Biochemist: A tryptophan stands out on one of this site's helices. What protein is it in?

Structural biologist: A GRAM domain-containing protein from Clupeocephala, possibly just one domain of it. Every structure and binding effect here is computed rather than measured.

Biochemist: The target sequence is: MCKYITLLPCDWLRNSKQPPVPTYKQRLEDFKKLFKELPETERLLVDYPCALQRDILLQGRIYLSVNWVCFYSNVFRGTKITLTLKNITNMTREKTARFIPNAIQICTSTDKFFFTSFSAREKSYREFSRMWENTLLGKVRPCFTHLLLPATAHCPNRYSTRVYVQH

The starting minibinder is: MTAEEFLEKQEEILKKDFKSKKEAELVVQIVLIQFKNRIEEYRYYYGEYSEEAKKGYEFLKDPKNIERLLKIAEEQLEKFDKQ

What do the binder substitutions K19N, in a loop, and E41A, in helix 2, do together?

Structural biologist: They are expected to reduce affinity. N19 eases a like-charge encounter with target R98 but loses most of the packing there. A41 gives up faint contacts with target Y48 and P49. Neither can be blamed alone.

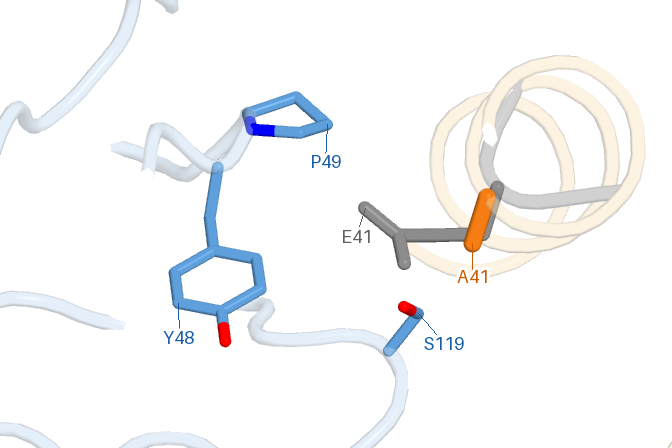
E41A is shown near target Y48, P49 and S119, with the old side chain gray, the new one orange and target residues blue. Only one of the repeated predictions is pictured each time, with dashes for its possible hydrogen bonds; the text goes by what most predictions agree on, which may be fewer bonds.

Biochemist: What about R43E in helix 2?

Structural biologist: This is expected to reduce affinity. Arginine rests against target P19 and hydrogen-bonds to its backbone, whereas the shorter, acidic glutamate only grazes that proline-rich loop.

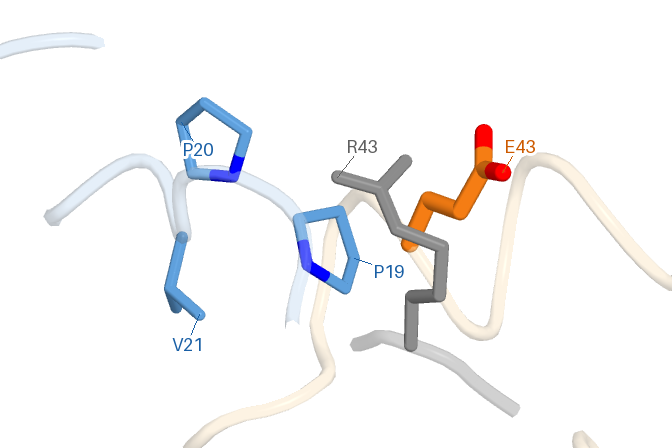
R43E is shown beside target P19, P20 and V21.

Biochemist: And R43M?

Structural biologist: Affinity is expected to hold steady. Methionine loses the hydrogen bond but still lies against target P19, suggesting that packing matters more here. The start remains the running best.

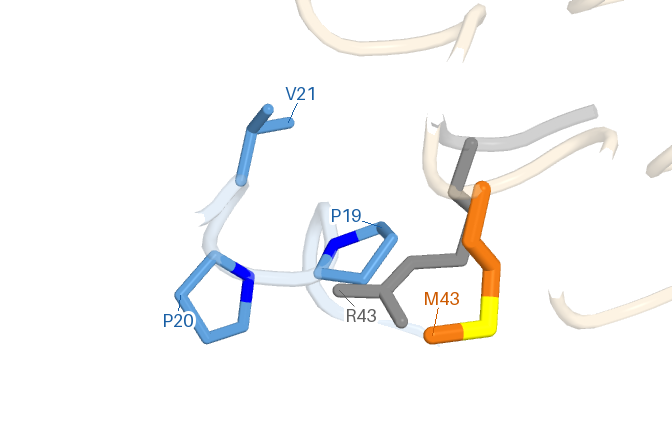
R43M appears with target P19, P20 and V21.

Biochemist: How does V27T in helix 2 fare?

Structural biologist: It is expected to reduce affinity. Contact shifts from target I100 to F99, and a hydroxyl probably suits this greasy patch less than valine's methyl does.

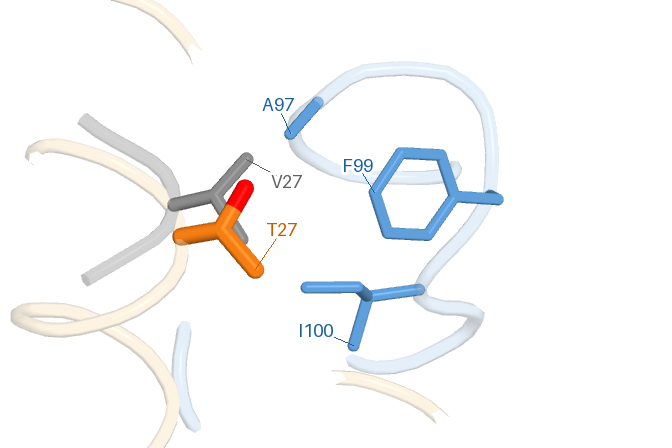
V27T is drawn near target A97, F99 and I100.

Biochemist: Take N37L in helix 2 with L77M in helix 4.

Structural biologist: The pair is expected to reduce affinity. L37 touches target P49 and C50 but cannot make asparagine's hydrogen bonds to target Q59 and the S117 backbone. M77 largely loses contact with target Y4. Either loss could matter.

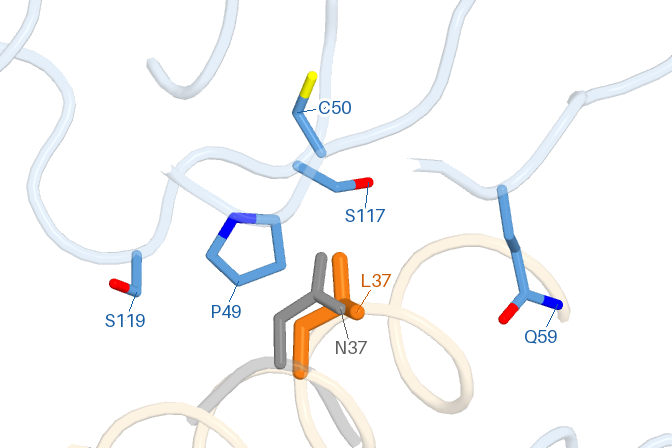
N37L is shown among target P49, C50, Q59, S117 and S119.

Biochemist: What of K16H, in the loop, with E25L in helix 2?

Structural biologist: Together they are expected to enhance affinity, and this design becomes the running best. Histidine keeps lysine's contact with target F99, which binder I13 now reaches too. Leucine stays against target Y4 without glutamate's hydrogen bond. Both rings may prefer less charged neighbours, but the credit cannot be divided.

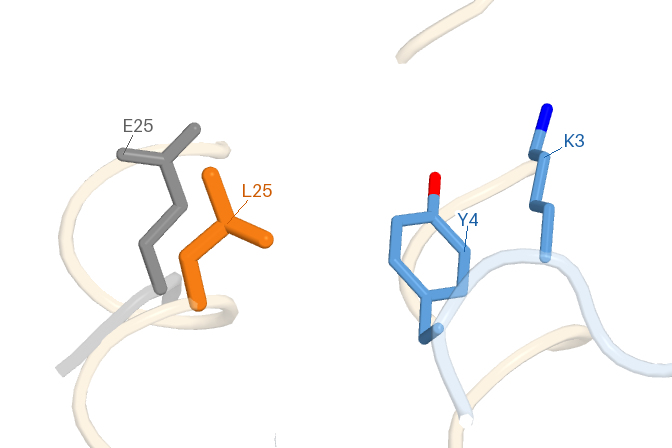
E25L appears beside target K3 and Y4.

Biochemist: What happens on adding Q29N in helix 2?

Structural biologist: It is expected to enhance affinity and is carried forward. The shorter amide only brushes target L57, where glutamine packed. Meanwhile binder I30 and Q34 gain hydrogen bonds to target S117 and the F118 backbone, respectively, and binder L32 meets target P9. Perhaps the helix settles more snugly.

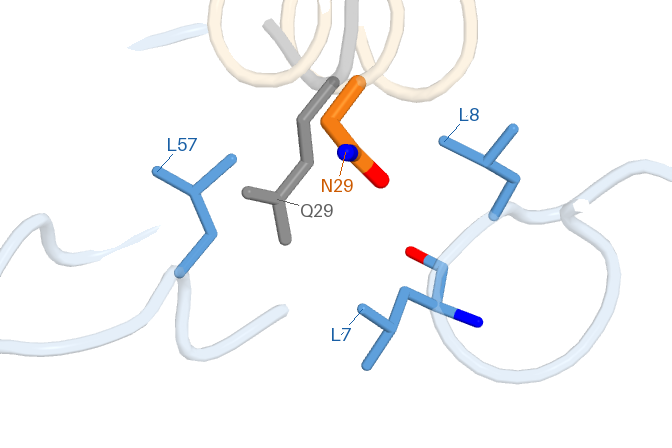
Q29N is drawn with target L7, L8 and L57.

Biochemist: And V28M with I39T, both in helix 2?

Structural biologist: They are expected to reduce affinity sharply. Neither residue at binder position 28 holds a lasting target contact. T39 still touches target W12, but with less hydrocarbon than isoleucine, and hydrogen bonds to the target F118 and S119 backbone disappear. The responsible substitution is unclear.

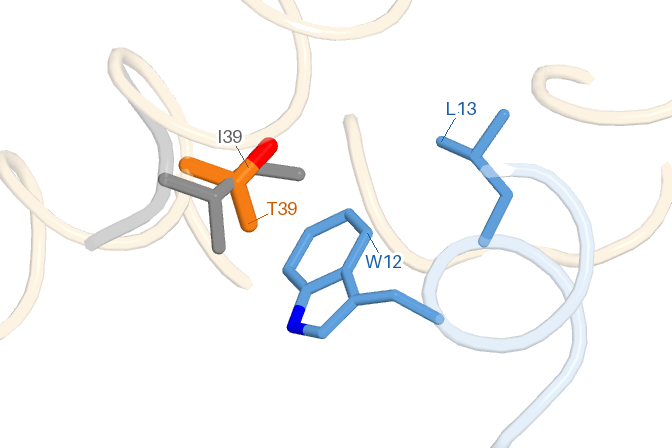
I39T is shown beside target W12 and L13.

Biochemist: What does the charge reversal E74K in helix 4 do?

Structural biologist: It is expected to reduce affinity greatly. Neither side chain engages the target consistently, so direct contacts don't explain this. Elsewhere, the hydrogen bonds that arrived with Q29N vanish.

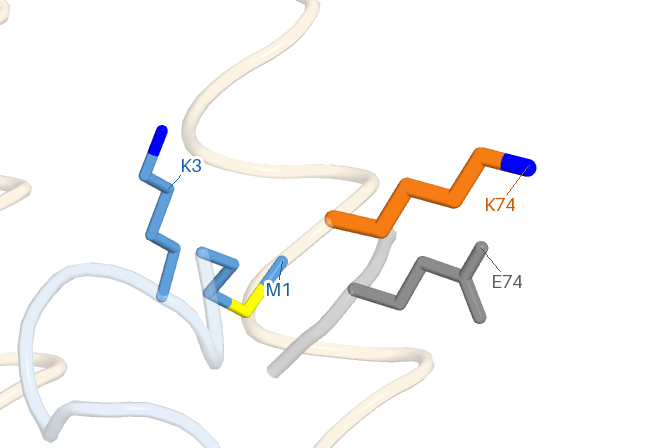
E74K appears near target M1 and K3.

Biochemist: How about K36G in helix 2?

Structural biologist: The substitution is expected to reduce affinity. Lysine's long chain lies against target W12, which glycine hardly reaches. Glycine also tends to destabilize helices.

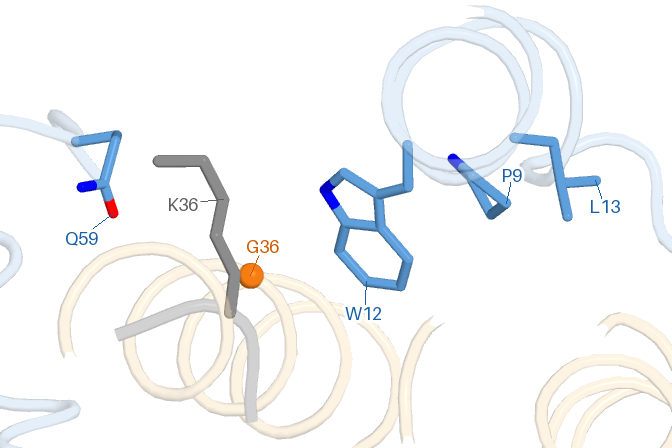
K36G is drawn with target P9, W12, L13 and Q59.

Biochemist: And L25I, in the same helix?

Structural biologist: This is expected to reduce affinity. Both isomers touch target Y4, so the contacts reveal little. Isoleucine's branching near the backbone may suit the helix less well.

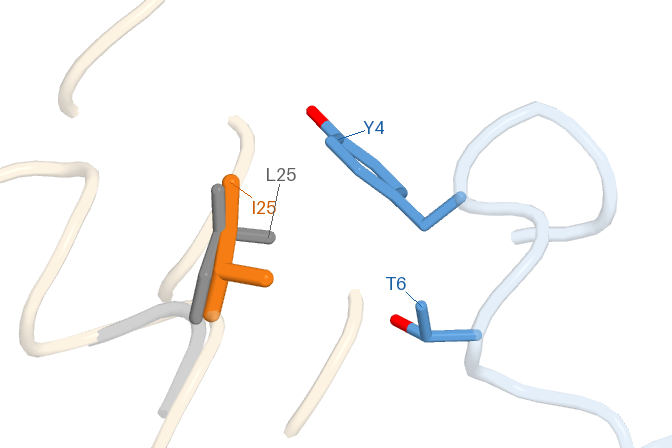
L25I is shown near target Y4 and T6.

Biochemist: What about its neighbour, L26F?

Structural biologist: That one is expected to enhance affinity, and it joins the running best. Leucine only skims target L57 and A97, while phenylalanine presses against both and reaches Q53 and T96. The broad ring seems to fill spare space.

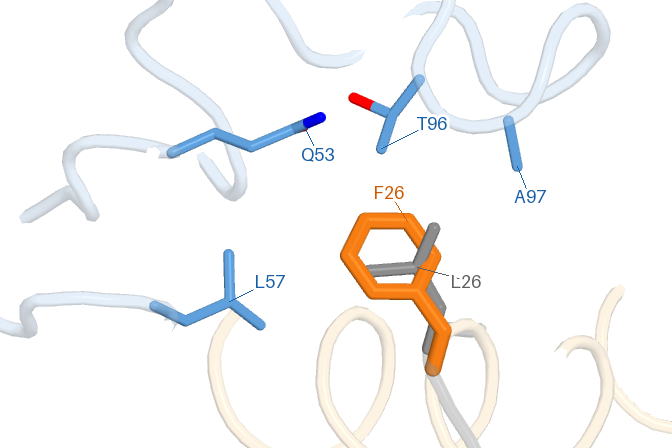
L26F appears among target Q53, L57, T96 and A97.

Biochemist: Back at binder position 36, what does K36E do?

Structural biologist: It is expected to reduce affinity. Glutamate still touches target W12, but a negative charge may suit the electron-rich ring poorly. Binder I30 also loses its backbone hydrogen bond to target S117.

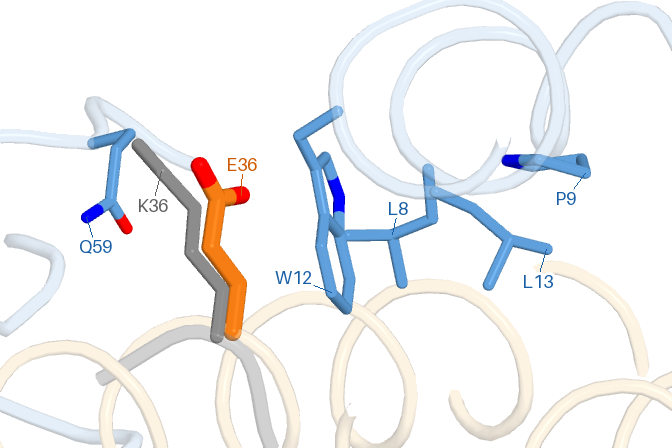
K36E is drawn with target L8, P9, W12, L13 and Q59.

Biochemist: And K36M?

Structural biologist: Methionine is expected to reduce affinity too. It retains contact with target W12, yet that same S117 bond goes. Glycine, glutamate and methionine all lack lysine's positive charge and all cost binder L32 its contact with target P9, so lysine may help seat the helix.

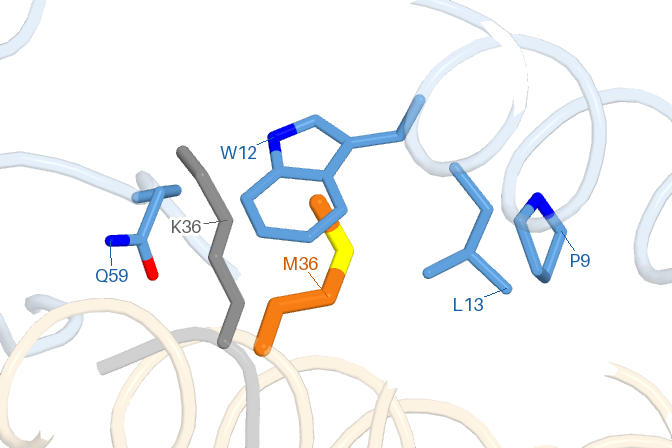
K36M is shown with target P9, W12, L13 and Q59.

Biochemist: What about E40Q, a turn further along?

Structural biologist: It is expected to leave affinity about the same and isn't kept. Both side chains rest on target W12, so this charge looks dispensable.

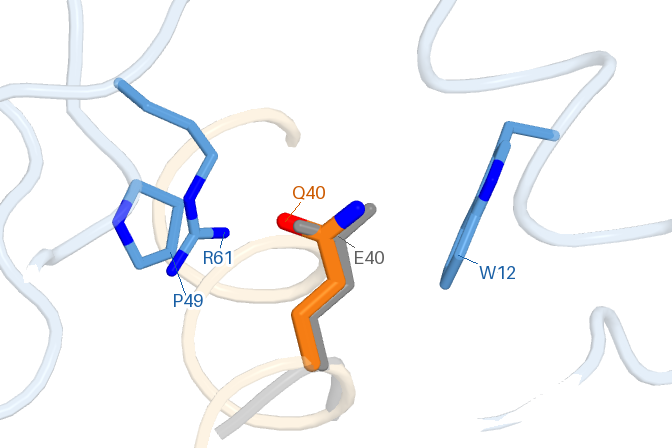
E40Q appears near target W12, P49 and R61.

Biochemist: How does the loop substitution H16L fare with I30H in helix 2?

Structural biologist: This design is expected to reduce affinity substantially. L16 still touches target F99. H30 hydrogen-bonds to target N102 and S117 but abandons isoleucine's packing against L57 and T116, while binder V27 leaves target F99 and I100. A polar ring may fit badly here, though its effect isn't isolated.

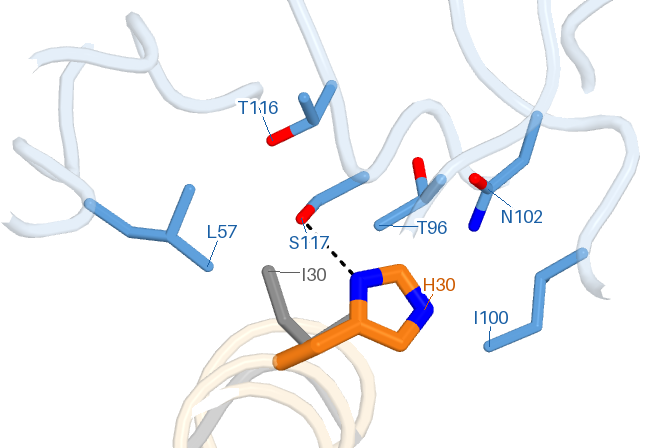
I30H is drawn among target L57, T96, I100, N102, T116 and S117.

Biochemist: And F26I in helix 2 with K61I in helix 3?

Structural biologist: They are expected to reduce affinity by a wide margin. I26 loses the ring's contacts with target Q53, L57, T96 and A97. I61 cannot replace lysine's hydrogen bonds to the target backbone at L13 and N15. Both losses plausibly contribute.

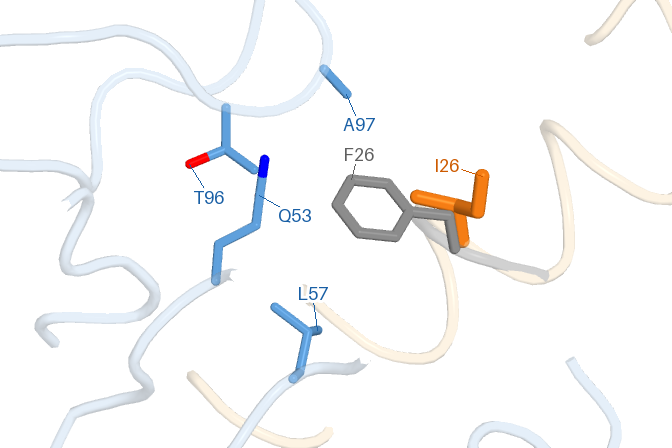
F26I is shown with target Q53, L57, T96 and A97.

Biochemist: What about N29Q in helix 2 with L70I in helix 4?

Structural biologist: Affinity is expected to stay much the same, so neither is kept. Q29 retains contact with target L57 but loses L7, and binder position 70 trades target R14 for C10. Asparagine's earlier advantage may depend on its surroundings, or L70I may compensate.

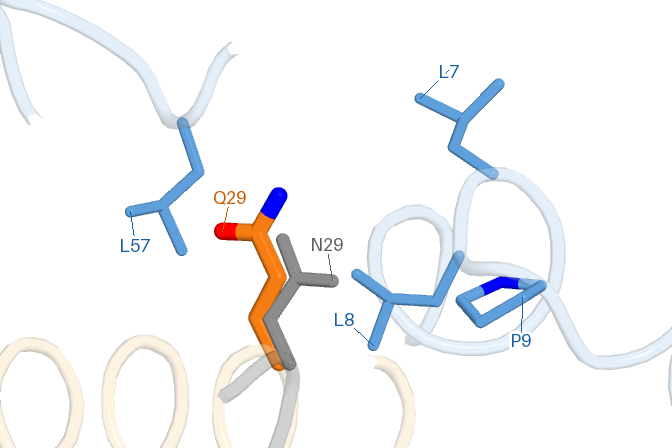
N29Q appears beside target L7, L8, P9 and L57.

Biochemist: Which design is best overall?

Structural biologist: The one carrying K16H, E25L, L26F and Q29N, which is expected to enhance affinity greatly over the start: MTAEEFLEKQEEILKHDFKSKKEALFVVNIVLIQFKNRIEEYRYYYGEYSEEAKKGYEFLKDPKNIERLLKIAEEQLEKFDKQ

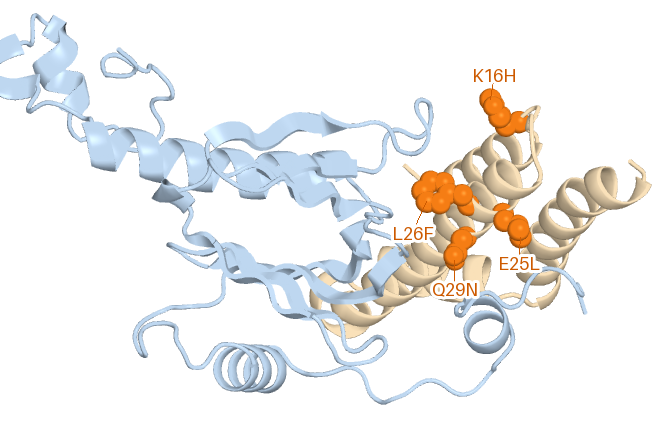
The final complex shows the target in pale blue, the binder in pale orange and side chains that differ from the start as orange spheres.

Biochemist: So what does this target want from a binder?

Structural biologist: The predictions favor an interface carried mainly by helix 2. They prefer an aromatic ring at binder position 26, against target L57 and T96, valine at 27 against F99 and I100, and lysine at 36 against W12. Binder position 43 suits a long side chain that reaches target P19. Leucine beats isoleucine at 25, and asparagine at 29 helps in at least one setting.

Paired substitutions more tentatively support histidine at binder position 16, isoleucines at 30 and 39, and side chains that hydrogen-bond to the target backbone, asparagine at 37 and lysine at 61. The predictions argue against acids at 36 or 43, glycine or methionine at 36, threonine at 27 and lysine at 74.